The starting design is a nanobody of 120 residues, modelled against the strands and neighbouring loops of a leucine-rich repeat domain-containing protein from Aeromonas.

Target sequence: MPSRSGVEIYSWDVKDITPLESISNLEYLGLQCEFTKAPDFSKLKKLKVLKLFWRPKAKTIFSCDELNLLNIVNYPSENLKELNRMSLLRRLQLTSRKIKSLSGIEELSSLSILDLADCPKLEDLSGIDKCQQIEIVEIENCKRVYDIAILSELKNLKKN

Starting nanobody: DVQLVESGGGLVQAGGSLRLSCAASGFTISRNSMYWGRQAPGKGREWVSGIFAGIDFTAYASSVKGRFTISRDNAKNTLYLQMNNLKPEDTALYYCAKQEFNDGRLSRYWGQGTQVTVSS

Computed backbone of the complex, before any changes:
Amino acid sequence: MPSRSGVEIYSWDVKDITPLESISNLEYLGLQCEFTKAPDFSKLKKLKVLKLFWRPKAKTIFSCDELNLLNIVNYPSENLKELNRMSLLRRLQLTSRKIKSLSGIEELSSLSILDLADCPKLEDLSGIDKCQQIEIVEIENCKRVYDIAILSELKNLKKN
Amino acid sequence: DVQLVESGGGLVQAGGSLRLSCAASGFTISRNSMYWGRQAPGKGREWVSGIFAGIDFTAYASSVKGRFTISRDNAKNTLYLQMNNLKPEDTALYYCAKQEFNDGRLSRYWGQGTQVTVSS
């Protein structure tokens, strides 16, 4: 397997992550900190896997169109349209107090795994049938999602 | 109940090798991103390596890249860390963790860890 460079920041005291811009070849970044200063994430040209707790200064992550995995806690939008440039994204994991619909999911043409947790305003899964390449859907604590019949239209869904 | 049990640590001379194991129960490691971390005496916690479920992707901290290899055996529900060319600065308590999806933080589900001591 390829050997790739990664960094995790796990400290609630770290407020300024702009120094990350100097780490060329960074392919994995995990951020569990309350940063208020950040680099332009789109300048991390090798970044493929990003996991973070959402902060306002993270907005440039939506310009990271080569991501393969995004895990985002407290996703800030009411739909998935902000992710429309992420055509190489294979796994999306999110929690969100704001998301109401999966609108925009049709642009995620490489999406194979969708993990949704703690999305209390999400009412249905409309649009997911437009992503026929999906193999795994996990839904946890999404209390307004009552009808999952649309999942039967996903021909590649794995039983396990 | 989620449980992670690390083993395989010990005392080894510089340049030597060890293979750490992390046996998981209460969840399936193949469906979760998993990582190894370490903590040396008097220092903060350091992320060492991760394996990311759903994609063919592993990553390493720069201090161990090229020397350490993360892998897993899905049939045994076990994560491994092969550590080669060990250096005294690799001396630490090593632990594995699973990242909880709900809040993106590193999992609090870790065992007591396994001690690795590298003598010069």

Every structure and every statement about binding here comes from computation, not from experiment. Residues are numbered sequentially along each chain, without an antibody numbering scheme.

The binder's CDR2 lays Phe52, Ile55 and Phe57 across a target surface that includes Tyr28, Val49 and Leu69. CDR1 reaches target Lys51, Arg91 and Glu138, while Leu106 in CDR3 meets target Tyr10 and Gln32. Framework residues, including Trp47 and Tyr60, hold the target's N-terminal stretch. Each variant is made from and compared with the reference, the best design so far, beginning with this one.

## Tryptophan at 54

What does G54W do in CDR2? The variant ranks far lower than the reference. Binder Gly54 only grazes target Arg91 and Ile113, and with tryptophan there the nanobody cannot be placed reliably. A large, rigid ring may be hard to fit at this point in the loop.

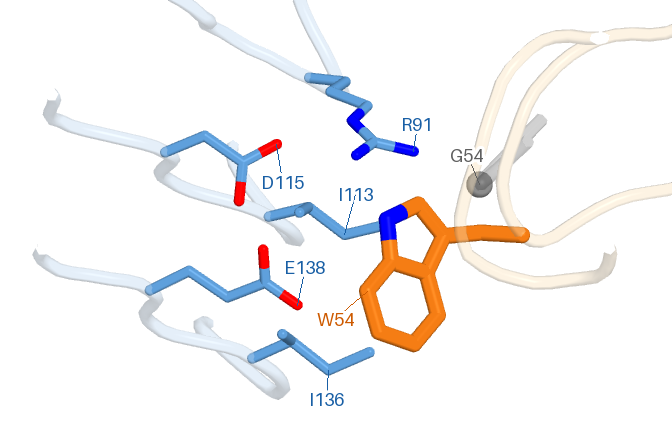
G54W laid onto the reference pose, with the old residue gray, the new one orange and target residues, including Arg91 and Ile113, blue. Only one of the repeated predictions is pictured each time, with dashes for its possible hydrogen bonds; the text counts only contacts that most of the models share.

## Phenylalanine at 33

How does S33F fare in CDR1? It is expected to hurt badly. Binder Ser33 hydrogen-bonds to target Lys51, which a phenyl ring cannot do. The variant has no dependable pose, but a lost polar partner and crowding around the lysine are plausible causes.

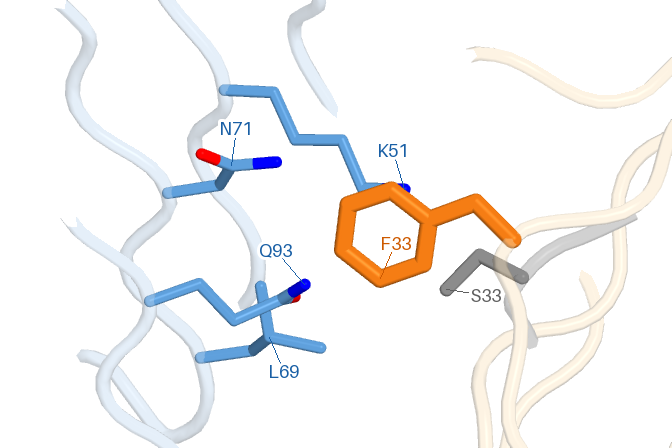
S33F laid onto the reference pose, near target Lys51, Leu69, Asn71 and Gln93.

## Tryptophan at 57

What happens when F57W enlarges an aromatic ring in CDR2? The variant ranks about the same, so phenylalanine stays. Binder Phe57 rests against target Arg4, Glu27, Tyr28, Lys48 and Val49, and tryptophan keeps these contacts except for Tyr28. The patch seems to accept either broad, flat side chain.

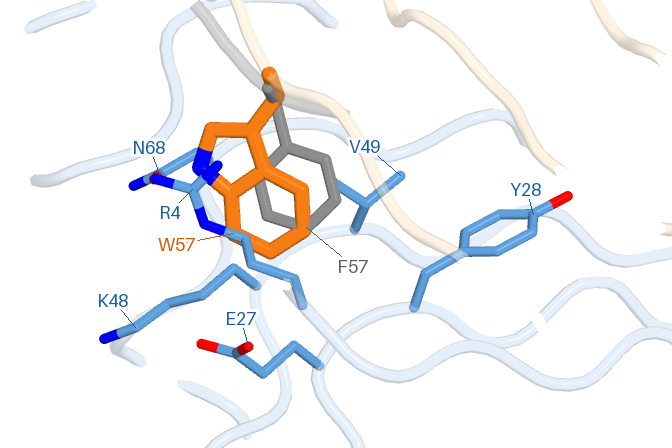
F57W among target Arg4, Glu27, Tyr28, Lys48 and Val49.

## Isoleucine at 106

Does L106I, an exchange of isomers in CDR3, matter? The modelled interaction gets much weaker. Binder Leu106 lies against target Tyr10, and its backbone hydrogen-bonds to target Gln32. Isoleucine yields no trustworthy complex, perhaps because branching next to the backbone changes both the reach of the side chain and the shape of the loop.

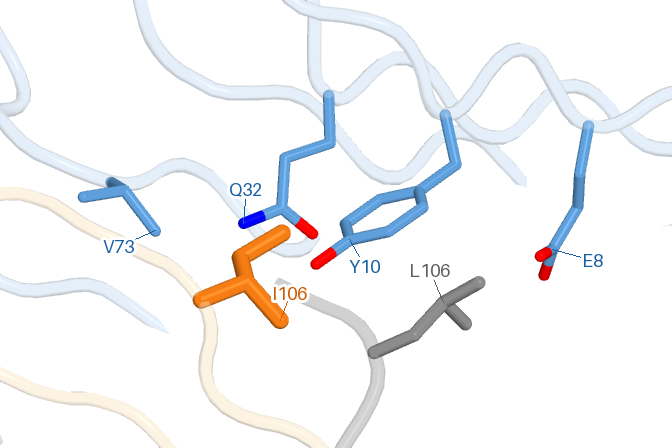
L106I laid onto the reference pose, beside target Tyr10, Gln32 and Val73.

## Isoleucine at 59

What follows from A59I in CDR2? It comes out far behind in the prediction. The methyl group of binder Ala59 nestles against target Arg4 and Tyr28, right beside the backbone hydrogen bonds from binder Tyr60 to target Arg4 and Gly6. The variant's placement is uncertain, but extra bulk could push these closely paired chains apart.

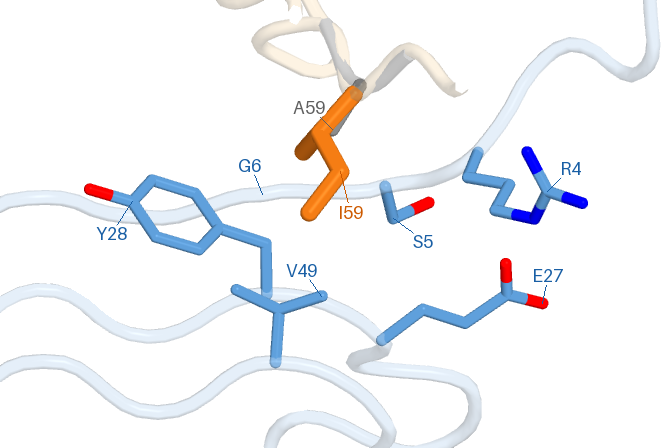
A59I laid onto the reference pose, near target Arg4, Gly6 and Tyr28.

## Lysine at 105

How does R105K, which keeps a positive charge in CDR3, compare? It ranks far lower. Binder Arg105 makes only glancing contact with target Gln32, and the lysine variant settles into no clear pose. The contacts do not explain so large an effect.

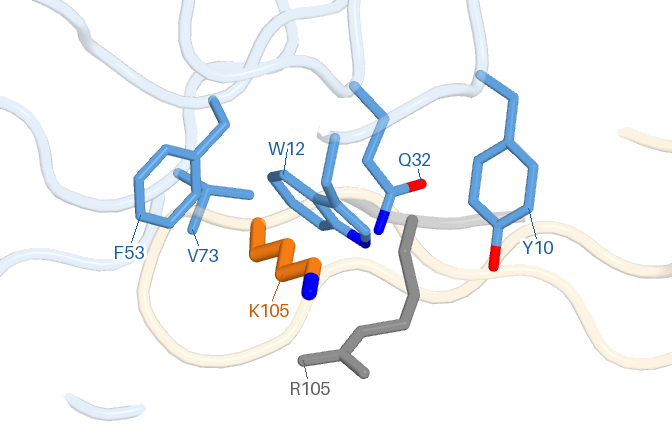
R105K laid onto the reference pose, with target Tyr10, Trp12, Gln32 and Phe53.

## Leucine at 52

What is the effect of F52L in CDR2? This substitution is expected to hurt severely. Binder Phe52 presses against target Tyr28, Val49 and Lys51, whereas the leucine variant cannot be positioned with confidence. Leucine is also hydrophobic, which suggests that the ring's length and flat face are what count.

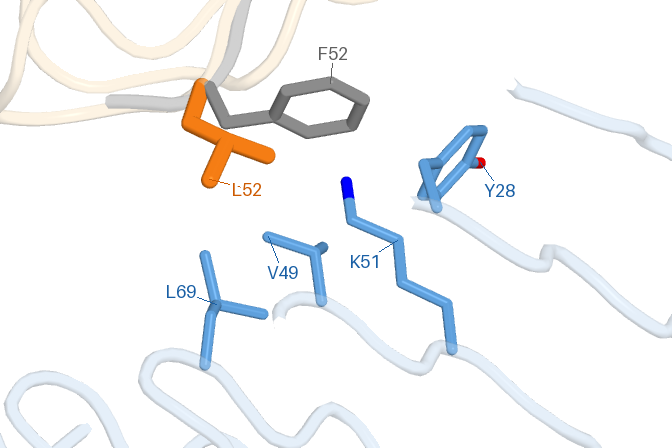
F52L laid onto the reference pose, facing target Tyr28, Val49, Lys51 and Leu69.

## Substitutions in CDR1 and CDR3

What does R31T/F101R/D103S/R105G do? It comes out ahead in the prediction and becomes the reference, with all four substitutions carried forward. Binder Phe101 only brushes target Asn71 and Val73, but Arg101 forms salt bridges with an acidic target cluster of Asp115, Glu138 and Glu140. Binder Thr31 gives up the arginine's bridge to that same Glu138, along with hydrogen bonds to target Arg91 and Asn160.

Binder Ser103 and Gly105 touch the target lightly, and binder Tyr35 gains a hydrogen bond to target Lys51. The new charge pairing is an appealing explanation, though this variant cannot apportion the credit.

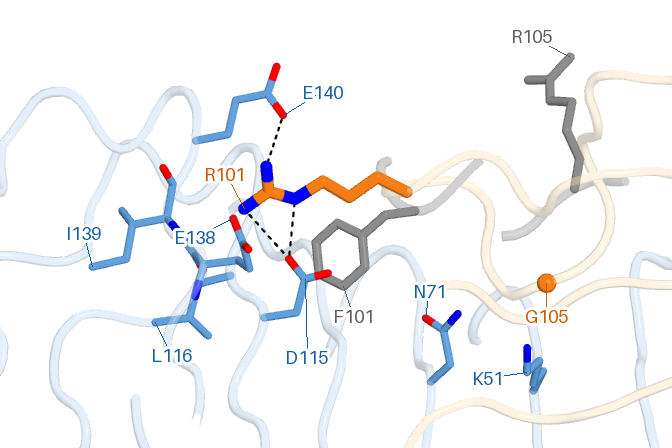
F101R and R105G, with target Lys51, Asn71, Asp115, Glu138 and Glu140.

## Leucine at 104

What if G104L adds a side chain in CDR3? The modelled interaction gets weaker. Binder Gly104 skims target Lys51, Leu52, Asn71 and Val73, while leucine merely grazes target Phe53. Binder Gln99 also loses its packing against target Lys51, so the loop may be shifting to make room and getting little in return.

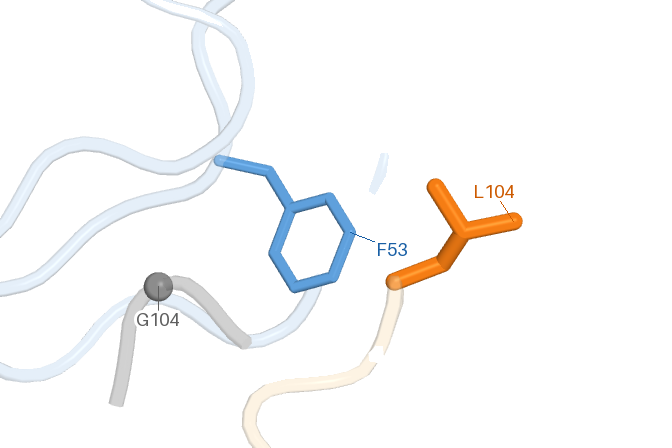
G104L near target Phe53, with the reference binder laid onto the variant's pose.

## Serine at 55

Where does I55S in CDR2 rank? It ranks far lower than the reference. Binder Ile55 fits against target Asn68, Leu69 and Arg90, and no reliable arrangement emerges with serine. A short, polar side chain probably cannot cover the leucine and the nonpolar stem of the arginine.

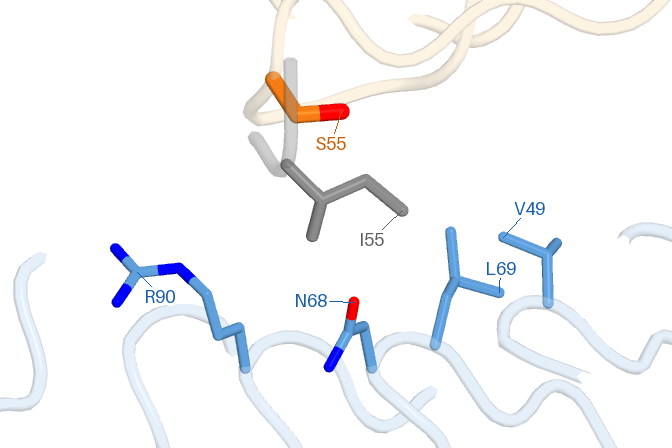
I55S laid onto the reference pose, beside target Val49, Asn68, Leu69 and Arg90.

## Serine at 102

What comes of N102S in CDR3? It is expected to help, and it joins the reference. Binder Asn102 hydrogen-bonds to target Asp118, which serine hardly reaches. Elsewhere, binder Leu106 gains packing against target Lys51 and Leu52, as does binder Lys65 against target Arg4. Giving up the hydrogen bond may let the binder settle more closely, although the link is indirect.

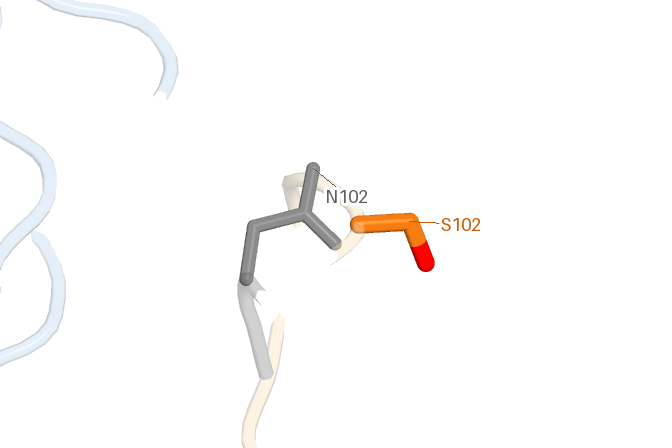
N102S, with the reference binder laid onto the variant's pose and no target residue near enough to draw.

## Arginine at 105

What happens when G105R restores the starting residue in CDR3? The variant falls far behind in the prediction. Binder Gly105 lightly touches target Gln32, Phe53 and Val73. Arginine keeps only the faint Gln32 contact, and binder Gln99 loses its hydrogen bond and packing with target Lys51. Arginine appears to disturb the loop, which suggests that R105G contributes to the earlier combined gain.

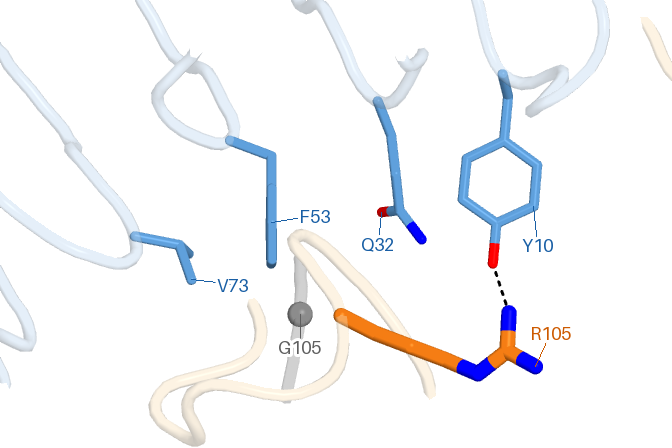
G105R among target Tyr10, Gln32, Phe53 and Val73.

## Substitutions at 55 to 57 and 105

How does I55M/D56G/F57L/G105A fare across CDR2 and CDR3? The modelled interaction gets far weaker, with no convincing pose. Binder Asp56 and Gly105 have little target contact to lose, but Ile55 and Phe57 cover the surface around target Leu69 and Val49. Reshaping both could spoil that fit, though no single substitution can be blamed from this result.

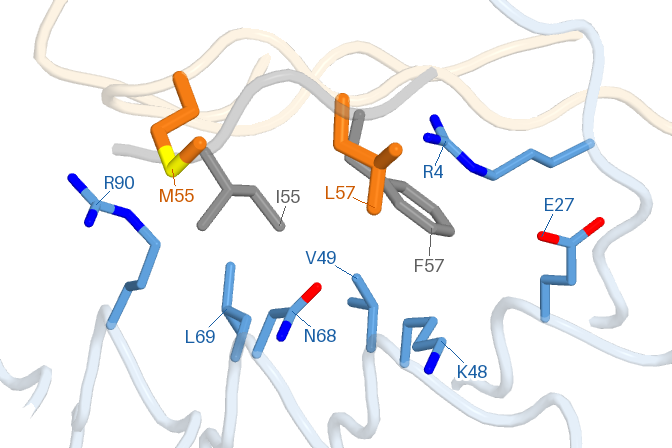
F57L and I55M laid onto the reference pose, with target Arg4, Val49, Leu69 and Arg90.

## Leucine at 57

What does F57L do alone? It ranks lower. Binder Leu57 still meets target Arg4 and Lys48 but loses Glu27, Tyr28 and Val49, and a new backbone hydrogen bond from binder Gly54 to target Arg90 does not compensate. Since tryptophan is tolerated, an aromatic face seems preferred. The drop is smaller than in the preceding combination, so the other substitutions probably add to that loss.

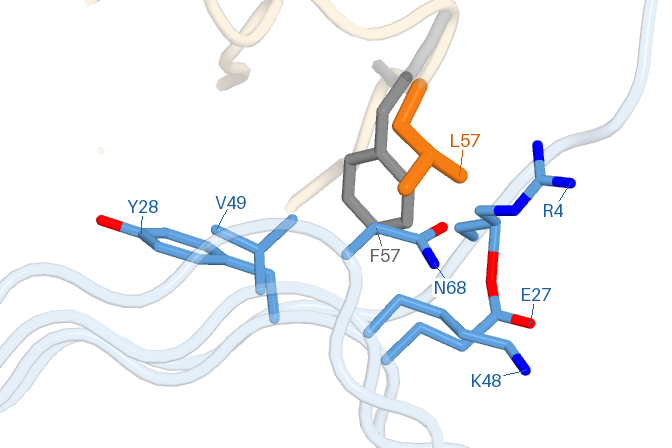
F57L beside target Arg4, Glu27, Tyr28, Lys48 and Val49.

## Substitutions at 59, 99, 106 and 108

What is the result of A59T/Q99R/L106F/R108S? The set is expected to hurt greatly, and it leaves the pose unresolved. In the reference, binder Ala59 sits against target Arg4 and Tyr28, and Gln99 hydrogen-bonds to target Lys51. Binder Leu106 occupies the patch around target Phe53, while Arg108 forms a salt bridge with target Glu8 and a hydrogen bond with target Tyr10. Every substitution alters an established contact, so any of them could contribute.

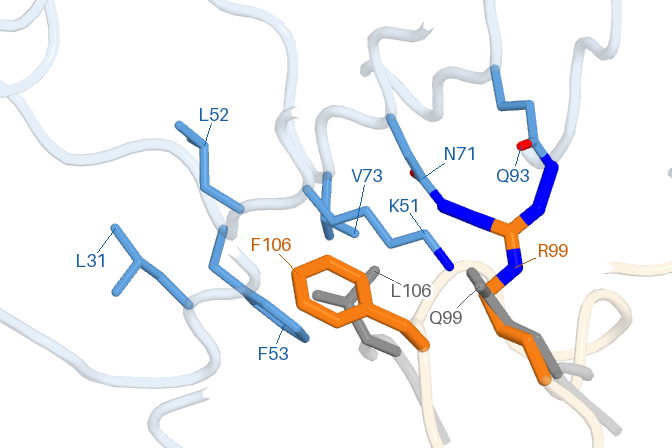
L106F and Q99R, with target Lys51, Leu52, Phe53, Val73 and Gln93.

## Serine at 106

How does L106S in CDR3 compare? It comes out far behind in the prediction. Binder Leu106 packs against target Tyr10, Lys51, Leu52, Phe53 and Val73, with a backbone hydrogen bond to Gln32. Serine retains only faint contact with Tyr10 and Gln32. Together with the isoleucine result, this suggests a need for both hydrophobic bulk and leucine's shape.

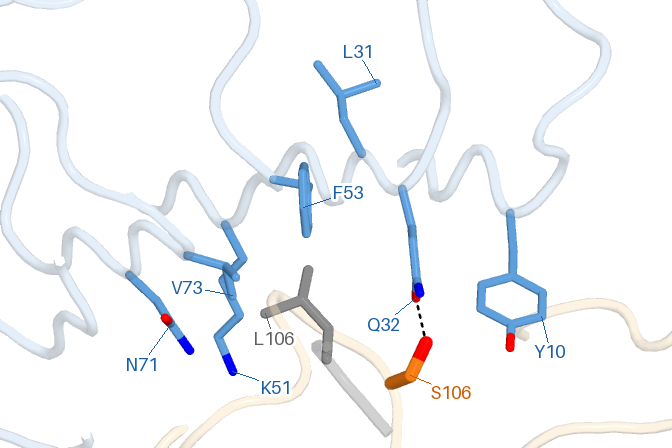
L106S among target Tyr10, Gln32, Lys51, Phe53 and Val73.

## Aspartate at 33

What happens when S33D puts a negative charge in CDR1? The modelled interaction gets stronger, and this variant becomes the reference. Where binder Ser33 hydrogen-bonds to target Lys51, aspartate forms salt bridges with both Lys51 and Arg91. A compact carboxylate seems to suit this basic spot in a way that phenylalanine does not.

Nearby, the backbones of binder Ala53 and Gly104 gain hydrogen bonds to target Arg91 and Asn71, respectively, and binder Gln99 switches from target Lys51 to Gln93.

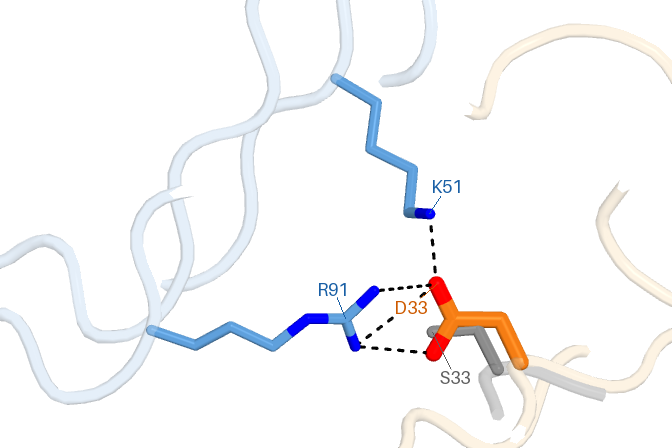
S33D with target Lys51 and Arg91.

## Substitutions at 54, 56, 101 and 105

Where does G54R/D56N/R101K/G105F land? It comes out about level in the prediction, and the reference is unchanged. Binder Arg54 gains packing against target Ile113 and Ile136 and a backbone hydrogen bond to Arg90, while binder Phe105 meets target Trp12 and Gln32. Binder Lys101 keeps the salt bridge to target Asp115 and trades Glu140 for Glu138. Binder Asn56, like the aspartate, hardly touches target Arg4.

Losses may offset the gains, since binder Gly104 lets go of target Asn71 and binder Leu106 of target Phe53. In this combination, at least, positions 54 and 105 can hold large side chains.

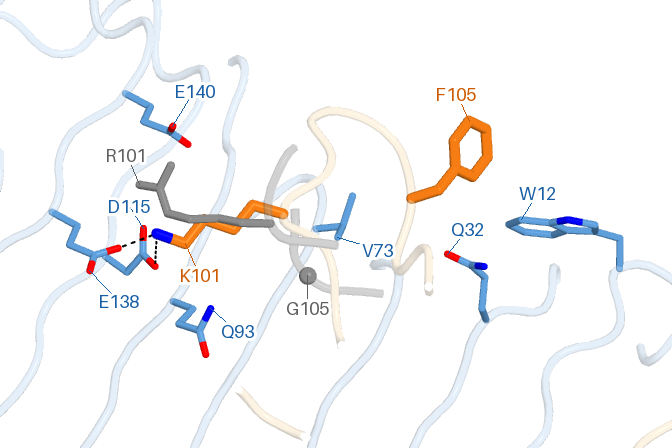
R101K and G105F, with target Trp12, Gln32, Asp115, Glu138 and Glu140.

## The resulting design and its target

The best design overall carries R31T/S33D/F101R/N102S/D103S/R105G. It ranks far higher than the start, and its interface is predicted with confidence.

Its sequence: DVQLVESGGGLVQAGGSLRLSCAASGFTISTNDMYWGRQAPGKGREWVSGIFAGIDFTAYASSVKGRFTISRDNAKNTLYLQMNNLKPEDTALYYCAKQERSSGGLSRYWGQGTQVTVSS

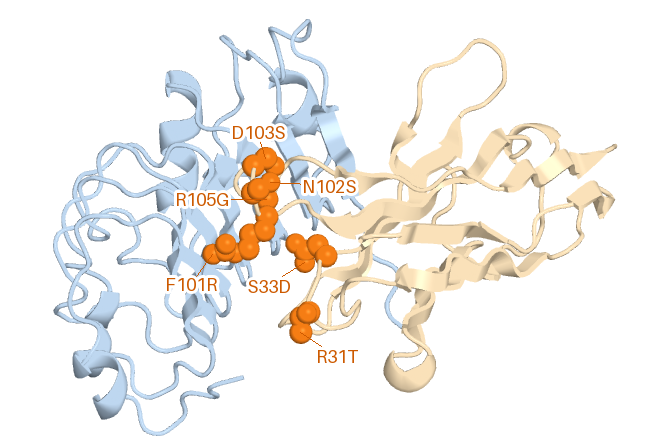
The whole final complex, with the target pale blue, the binder pale orange and the side chains that differ from the start as orange spheres.

The predictions favor a binder with closely fitted hydrophobic side chains. In CDR2, that means phenylalanine at 52, isoleucine at 55, an aromatic ring at 57 and a small alanine at 59, covering the surface around target Tyr28, Val49 and Leu69. In CDR3, it means leucine at 106, against target Phe53 and Val73. Framework Trp47 and Tyr60 support the interface, though no variant tests them.

Around this core, the predictions favor complementary charges. Binder position 33 prefers a short acid facing target Lys51 and Arg91. A basic residue at 101 pairs with target Asp115 and its acidic neighbours, and binder Arg108 pairs with target Glu8, although neither position is varied alone. Serine at 102 and glycines at 104 and 105 suit the modelled CDR3 loop.

The changes to avoid, as predicted, are smaller side chains at 52, 55, 57 or 106, isoleucine at 106, and bulky hydrophobic residues at 33, 59 or 104. Tryptophan at 54 and arginine or lysine at 105 are also expected to hurt, even though the residues they replace make little contact with the target.